Scientist: The target is RNA polymerase subunit sigma-70 from Faecalibacterium, possibly a single domain of it.

Target sequence: MEYSEKVAWLRRYRESLRREQLLTEEIGQLEAQARRVTRAISGMPGGGGDGQAIPRAVERLEEARQKLAAQLEQGQARRAEIEAAIQREVHPLRRDILTRRYILGQRWEKIAADHHLVLRQVFRLHHQAVDGLDL

Starting nanobody sequence: EVQLVESGGGLVQPGGSLTLSCAASGFTFSTSSMAWYRQAPGKKRELVAGIIIFDVTFYMDSVKGRFTISRDNAKNSVYLQMNSLRAEDTAVYYCARASGNGYNKYDYDHWGQGTLVTVSS

Co-folded model of the target and the binder:
Amino acid sequence: MEYSEKVAWLRRYRESLRREQLLTEEIGQLEAQARRVTRAISGMPGGGGDGQAIPRAVERLEEARQKLAAQLEQGQARRAEIEAAIQREVHPLRRDILTRRYILGQRWEKIAADHHLVLRQVFRLHHQAVDGLDL
Amino acid sequence: EVQLVESGGGLVQPGGSLTLSCAASGFTFSTSSMAWYRQAPGKKRELVAGIIIFDVTFYMDSVKGRFTISRDNAKNSVYLQMNSLRAEDTAVYYCARASGNGYNKYDYDHWGQGTLVTVSS
Repeated sequence: MEYSEKVAWLRRYRESLRREQLLTEEIGQLEAQARRVTRAISGMPGGGGDGQAIPRAVERLEEARQKLAAQLEQGQARRAEIEAAIQREVHPLRRDILTRRYILGQRWEKIAADHHLVLRQVFRLHHQAVDGLDL
Repeated sequence: EVQLVESGGGLVQPGGSLTLSCAASGFTFSTSSMAWYRQAPGKKRELVAGIIIFDVTFYMDSVKGRFTISRDNAKNSVYLQMNSLRAEDTAVYYCARASGNGYNKYDYDHWGQGTLVTVSS
């Protein structure tokens, strides 16, 4: 596996978290939309609009909820794989850099500051750590 | 002070059912992500089920279809309904407040003493 492919593989957990956040925001929007449709119909004499507006809103919300649940379960599986791979790195500093970057999502500047390193040193250690991973 | 108090554990036969409860205090419960963990003797603590914002739930594969997590914001409580129990479900069960909605890191510092579930014929 090439270096860039290893980096992409390691990014899968943080990418899953981004997708989880987007799905969570979508559910919030769908809930707000469903509330607006319900209030509009309840305020109309004899009912109004398309008779399928409430059923469609409920269906969309349930679909989004199911997608988020599946994404959460997948994200936990991805995290477990990545953590296991990182734990095979025997060098403690390299292991910590990988964990901070790919599990905790820390910026390079924070990782460098916490280890009293300059960015070039962190990038060198990271490159060595990723090259050494058996993926 | 964050407090999580688990209850409802006990001895049950294989195939049986149990409901665990967790009473929460010291934080804003309704907007918090909650989870159940378990630890069998000699094993690592593992996530069993979680419930996040909008009451979205998720489960580990081995309990999916058998366990149901739920919450009651009026009682500041989270529940775990466990059905079709198996011997491998024997463990101490812990309620936890998870940080964030993705469970990046489950902080075990916010769980109580746990409640023992024993599944034995």

All structures and binding effects here are computed rather than measured.

Would ordering F58V, numbered sequentially along the nanobody, give me a better binder than I have now?

Colleague: No, a far worse one is predicted. F58, in the binder's CDR2, rests against the target's helical residues L72 and E73. With valine there, no reliable bound arrangement emerges. Its short side chain probably cannot cover the surface that the ring does.

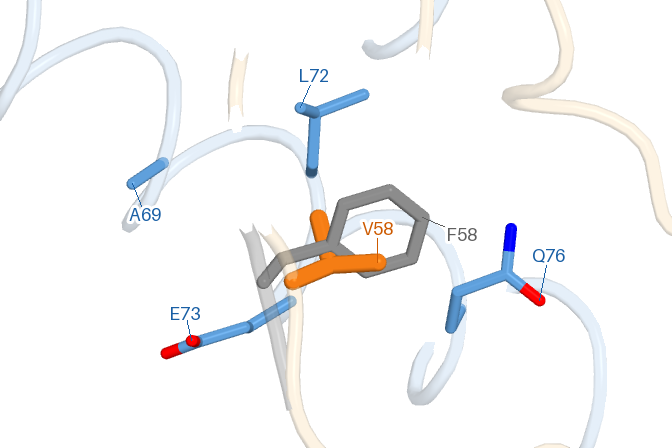
F58V overlaid on the earlier pose, with the old side chain gray, the new one orange and target residues A69, L72, E73 and Q76 blue. The close-ups each come from a single predicted structure, whose polar contacts are dashed; only those that persist from model to model count as bonds in the text.

Scientist: Gain, loss or no change from F58I?

Colleague: A large predicted loss. Isoleucine is bigger than valine and strongly hydrophobic, yet the nanobody again has no convincing placement. Hydrophobicity alone seems insufficient at the target's L72 and E73, where a flat ring may fit better than a branched chain.

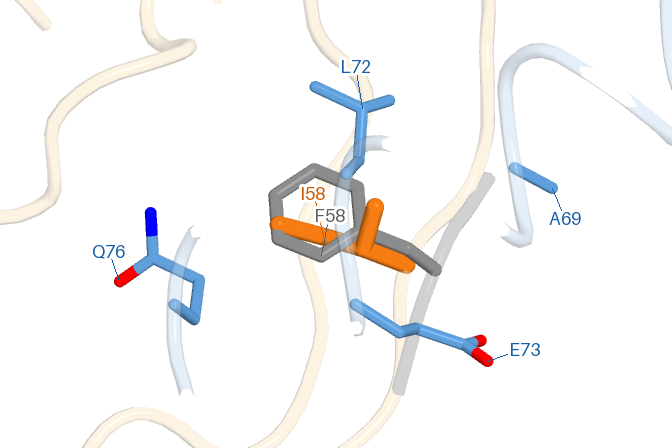
F58I overlaid on the earlier pose, with target residues A69, L72, E73 and Q76.

Scientist: Does F54Y, also in CDR2, leave binding unchanged?

Colleague: No, predicted binding goes down. The binder's F54 lies against the target's T24, I27, G28 and E31, and its backbone hydrogen-bonds to R65. With tyrosine the docking becomes uncertain. The only addition is a hydroxyl, which may be hard to accommodate so close to a helix.

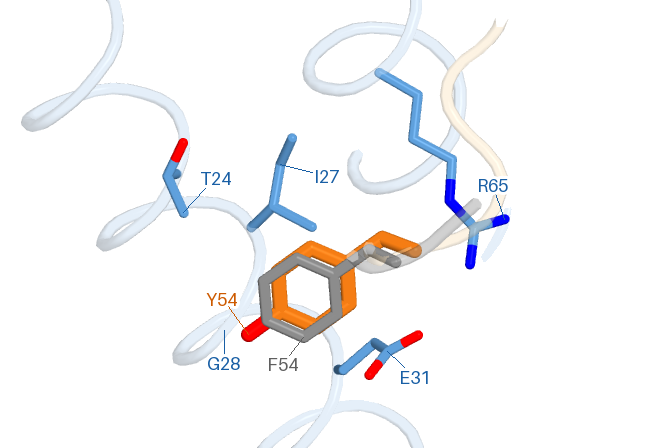
F54Y beside target residues T24, I27, G28, E31 and R65.

Scientist: Give a verdict on Y103D in CDR3: tighter, looser or the same binding?

Colleague: Much looser, as modelled, with no dependable complex. The binder's Y103 has no consistent target contact in the starting design, so the contacts don't explain this. Trading a ring for a negative charge might disturb the loop.

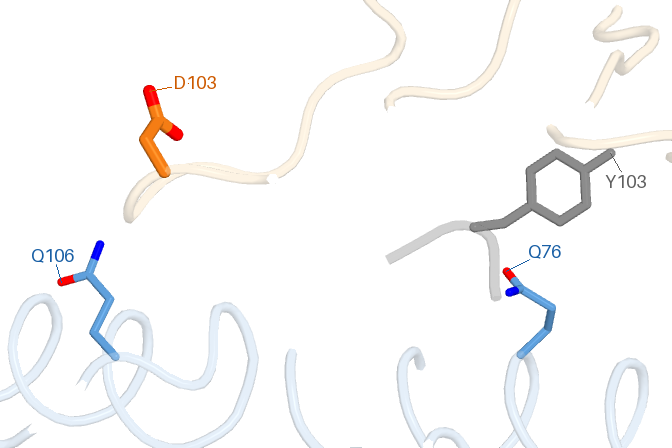
Y103D superimposed on the earlier pose, with target residues Q76 and Q106.

Scientist: Is the N104E version a better binder than the running best?

Colleague: No, it is expected to be far poorer. N104 in CDR3 only grazes the target's L17, and the glutamate variant has no clear binding position. So faint a contact hardly accounts for the drop, though the added length or charge could matter.

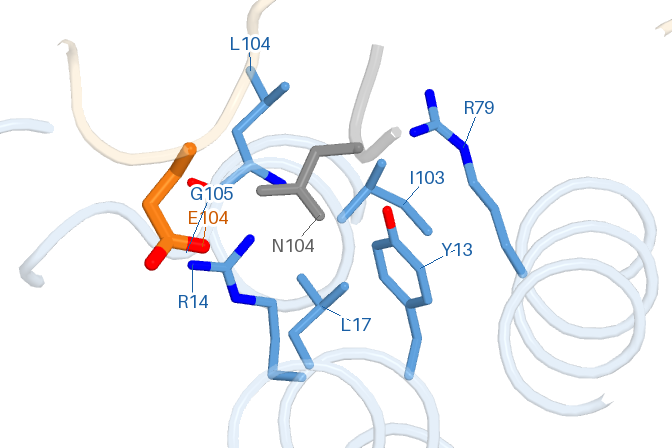
N104E superimposed on the earlier pose, with target residues including Y13, R14, L17 and R79.

Scientist: Would ordering Y59F get me a better binder?

Colleague: No, a worse one by prediction. Y59 in CDR2 hydrogen-bonds to the target's E73 through its backbone, which phenylalanine could also do. Even so, the variant cannot be placed reliably. The hydroxyl may help shape the nanobody itself, but the contacts leave the cause open.

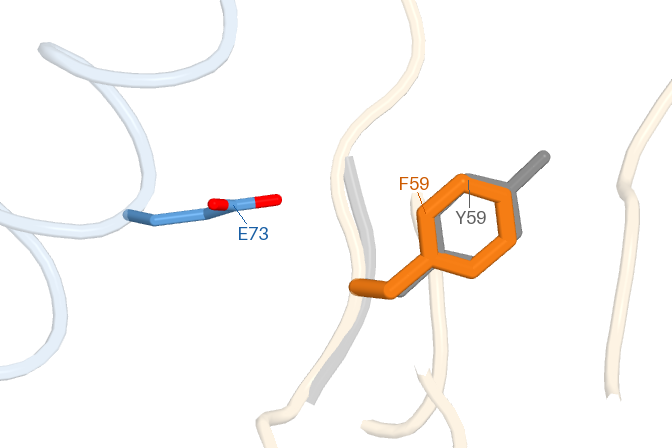
Y59F beside target residue E73.

Scientist: Is F58R a gain, a loss or no change?

Colleague: A large computed loss. The ring that meets the target's L72 and E73 gives way to a flexible, charged chain, and no convincing complex results. Arginine could in principle pair with E73, but it is probably a poor partner for the nonpolar L72.

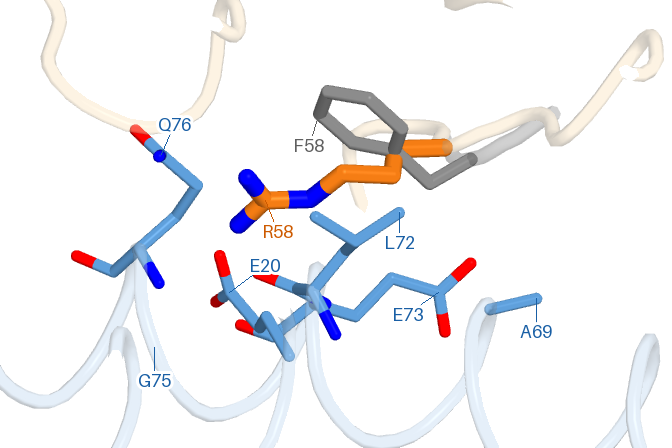
F58R overlaid on the earlier pose, with target residues including E20, L72, E73 and Q76.

Scientist: Does N101K in CDR3 leave binding as it is?

Colleague: No, modelled binding falls. The binder's N101 makes no lasting contact with the target, and with lysine the bound position is unclear, so there is no specific interaction to blame. The starting design is still the running best.

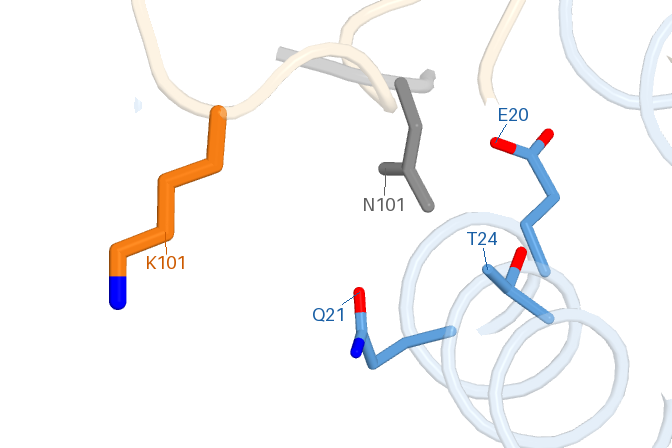
N101K overlaid on the earlier pose, with target residues E20, Q21 and T24.

Scientist: What is the verdict on I52V in CDR2: tighter, looser or the same?

Colleague: Tighter, by prediction. The binder's I52 touches the target's L68 and L72, whereas valine, one carbon smaller, keeps only L72. Touching more residues is not always better: the trimmed side chain may let its neighbours settle more comfortably against the helix. I52V is carried forward in the running best.

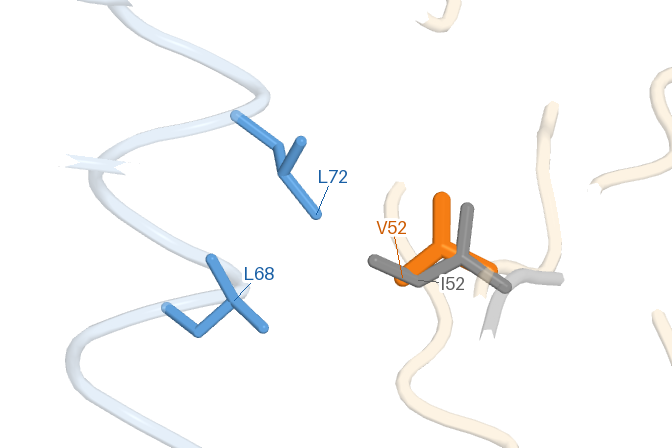
I52V beside target residues L68 and L72.

Scientist: With V52 in place, is the F54Y version better than the running best?

Colleague: No, it is predicted to be a far poorer binder. Tyrosine keeps the contacts with the target's I27, G28 and E31 and the backbone hydrogen bond to R65, but loses T24. The hydroxyl may shift the ring or be costly to bury, and either would fit this mutation's poor showing in both backgrounds.

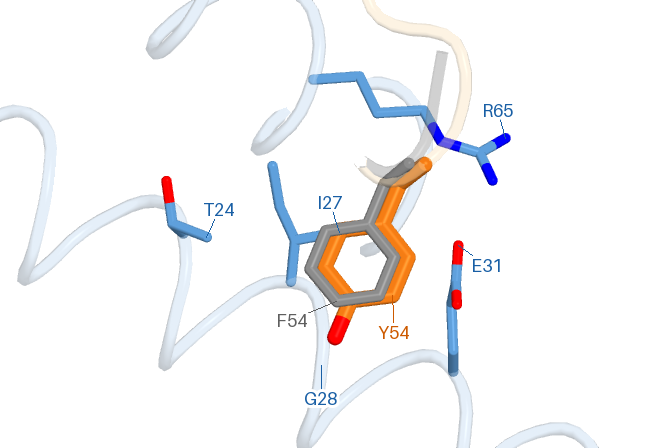
F54Y with target residues T24, I27, G28, E31 and R65.

Scientist: If I order V56Y, do I get a better binder than I have now?

Colleague: No, a much worse one is expected. V56 in CDR2 nestles among the target's R65, L68 and A69, about one turn of helix. The tyrosine variant finds no dependable fit, plausibly because a bulky ring crowds a space suited to valine.

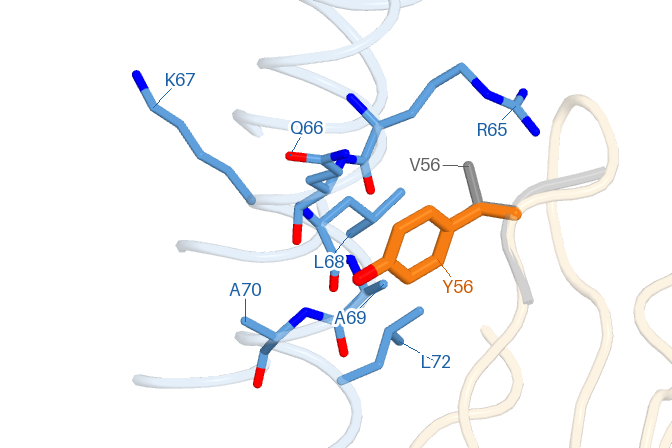
V56Y superimposed on the earlier pose, with target residues including R65, L68, A69 and L72.

Scientist: Gain, loss or no change from D55S?

Colleague: A large predicted loss. D55 in CDR2 makes a backbone hydrogen bond to the target's R65, and with serine the docking is unresolved. Serine has the same backbone atoms, so aspartate may serve to hold the turn in shape or to offer a negative charge near the arginine.

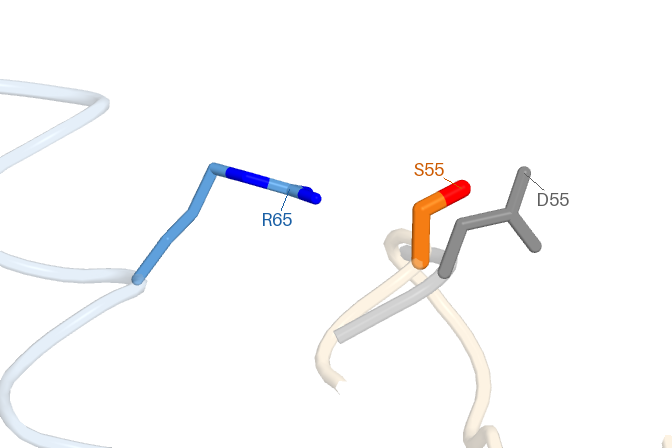
D55S superimposed on the earlier pose, with target residue R65.

Scientist: Does Y106G in CDR3 leave binding unchanged?

Colleague: No, computed binding drops sharply. In the running best, the binder's Y106 leans on the target's Y13 and R79, whereas its partner in the starting design is Q76. Glycine removes the side chain and frees the backbone, and either could explain why no reliable complex appears.

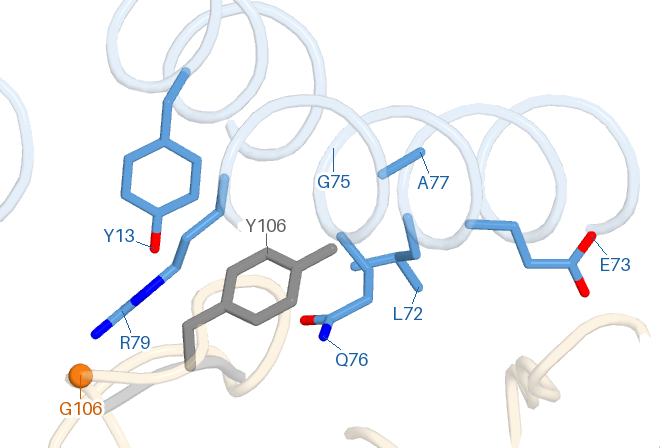
Y106G overlaid on the earlier pose, with target residues including Y13, L72, Q76 and R79.

Scientist: Your verdict on F58H: tighter, looser or the same?

Colleague: Far looser in the prediction, with no trustworthy placement. Histidine offers the target's L72 and E73 a flat ring, but a smaller and more polar one. Together with the valine, isoleucine and arginine steps, this suggests that binder position 58 needs both the shape and the nonpolar surface of phenylalanine.

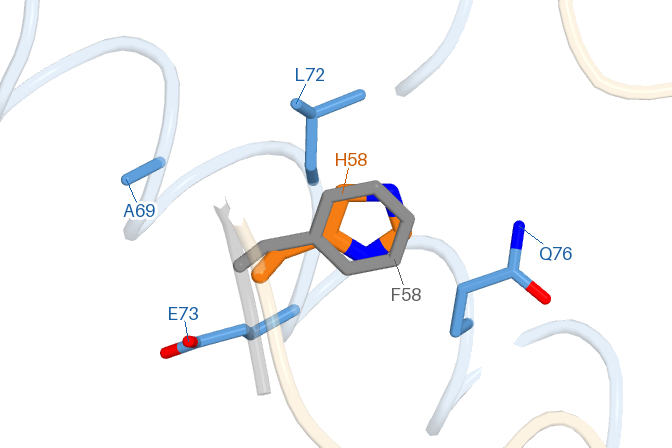
F58H beside target residues A69, L72, E73 and Q76.

Scientist: Does the Y106N version bind better than the running best?

Colleague: No, it is modelled as much poorer. The ring that meets the target's Y13 and R79 is gone, and the bound arrangement is again uncertain. Asparagine does not loosen a backbone as much as glycine, so the missing aromatic side chain is the likelier common cause.

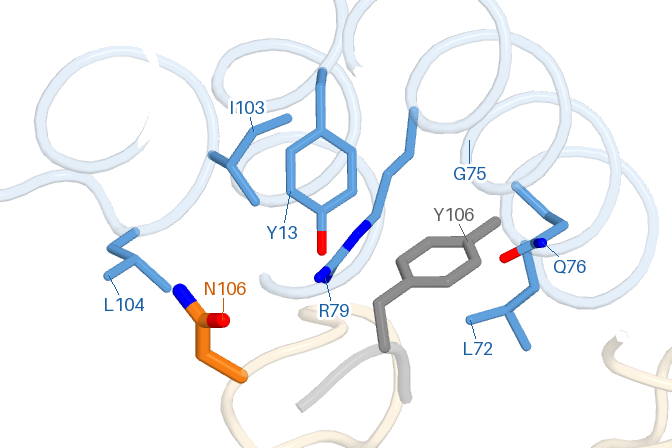
Y106N overlaid on the earlier pose, with target residues including Y13, L72, Q76 and R79.

Scientist: Would ordering V52A give me a better binder?

Colleague: No, a far worse one is predicted. The binder's V52 sits against the target's L72, and the alanine variant has no well-defined docking. A lone methyl is probably too short to reach. This position seems to have a preferred size, with isoleucine somewhat large and alanine too small.

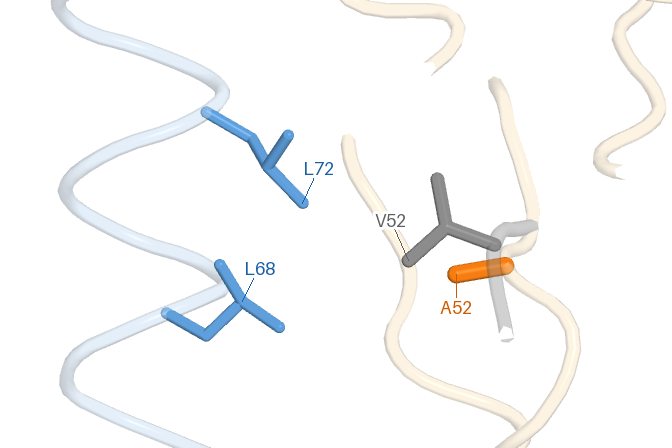
V52A superimposed on the earlier pose, with target residues L68 and L72.

Scientist: Does K105Y in CDR3 bring a gain, a loss or no change?

Colleague: Essentially no change in predicted binding. The binder's K105 only brushes the target's Q76, while tyrosine settles against L72. Elsewhere, the binder's Y103 picks up contact with the target's Q21, but the binder's N104 loses a hydrogen bond to the target's Y13. These shifts may cancel out, and the running best keeps K105.

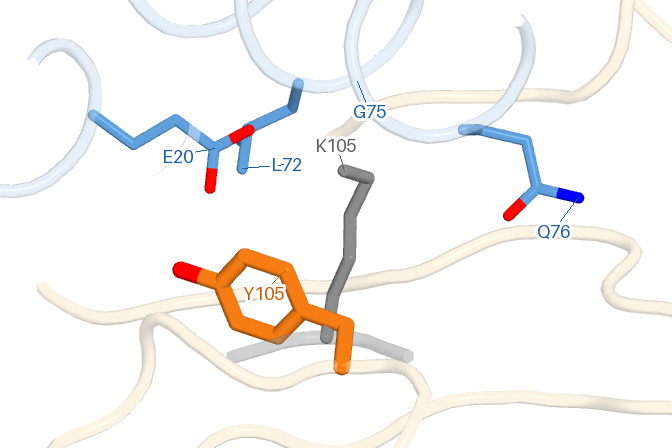
K105Y beside target residues E20, L72, G75 and Q76.

Scientist: Does T57A in CDR2 leave binding unchanged?

Colleague: No, predicted binding goes up. Threonine and alanine both just skim the target's A69, so direct contacts don't explain the gain. The smaller residue may help the binder position V56 and F58 on either side of it. T57A joins the running best.

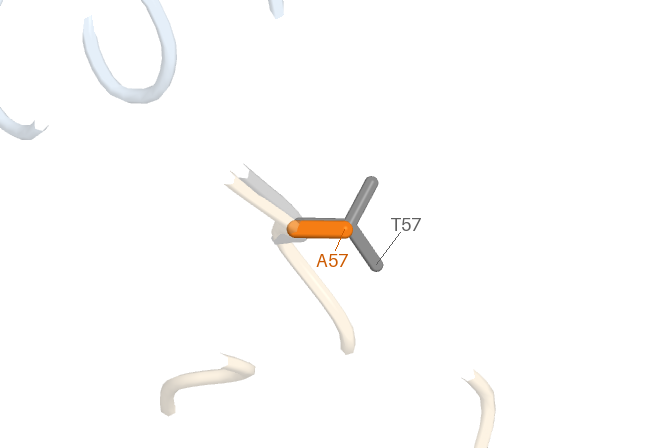
T57A, with no target residue near enough to be drawn.

Scientist: Which design is best overall?

Colleague: I52V/T57A, which is predicted to bind far better than the starting design, with moderate confidence in its modelled interface.

Its sequence is: EVQLVESGGGLVQPGGSLTLSCAASGFTFSTSSMAWYRQAPGKKRELVAGIVIFDVAFYMDSVKGRFTISRDNAKNSVYLQMNSLRAEDTAVYYCARASGNGYNKYDYDHWGQGTLVTVSS

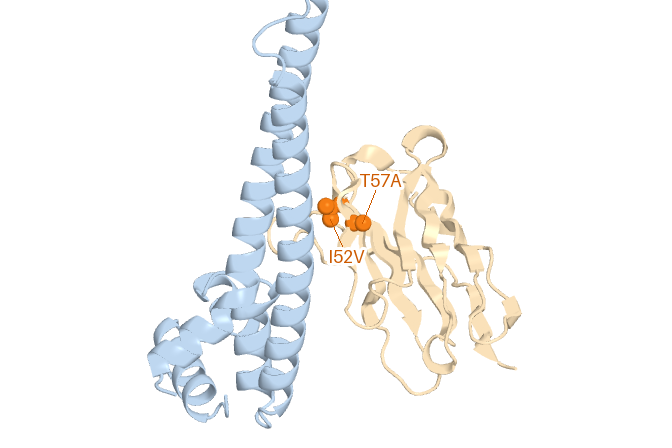
The whole final complex, with the target pale blue, the binder pale orange and the side chains changed by I52V/T57A as orange spheres.

Scientist: What does this target want from a binder?

Colleague: The predictions favor a closely fitted, largely nonpolar CDR2 against the target's helices. That means phenylalanine at binder position 54 for the target's T24, I27, G28 and E31, and another at 58 for L72 and E73. Compact valines suit binder position 52, against L72, and 56, against R65, L68 and A69, while alanine is preferred to threonine at 57.

Backbone hydrogen bonds join the binder's F54 and D55 to the target's R65, and the binder's Y59 to E73, and the aspartate and tyrosine side chains also seem worth keeping. In the framework, L47 and M60 meet the target's Q76 and K64 forms a salt bridge with E73, though no step tests those three.

In CDR3, the predictions favor keeping N101, Y103, N104 and Y106, while 105 accepts lysine or tyrosine. In the final model, the binder's Y103 meets the target's R14 and Q106, N104 hydrogen-bonds to the target's Y13, and Y106 lies on the target's L17 and L72. These partners shift between designs, so they are less certain than those of CDR2.

The predictions argue against branched or polar replacements at binder position 58, a hydroxyl on the ring at 54, a bulky ring at 56, shrinking 52 to alanine, removing the ring at 106, and the charges tried at 101, 103 and 104.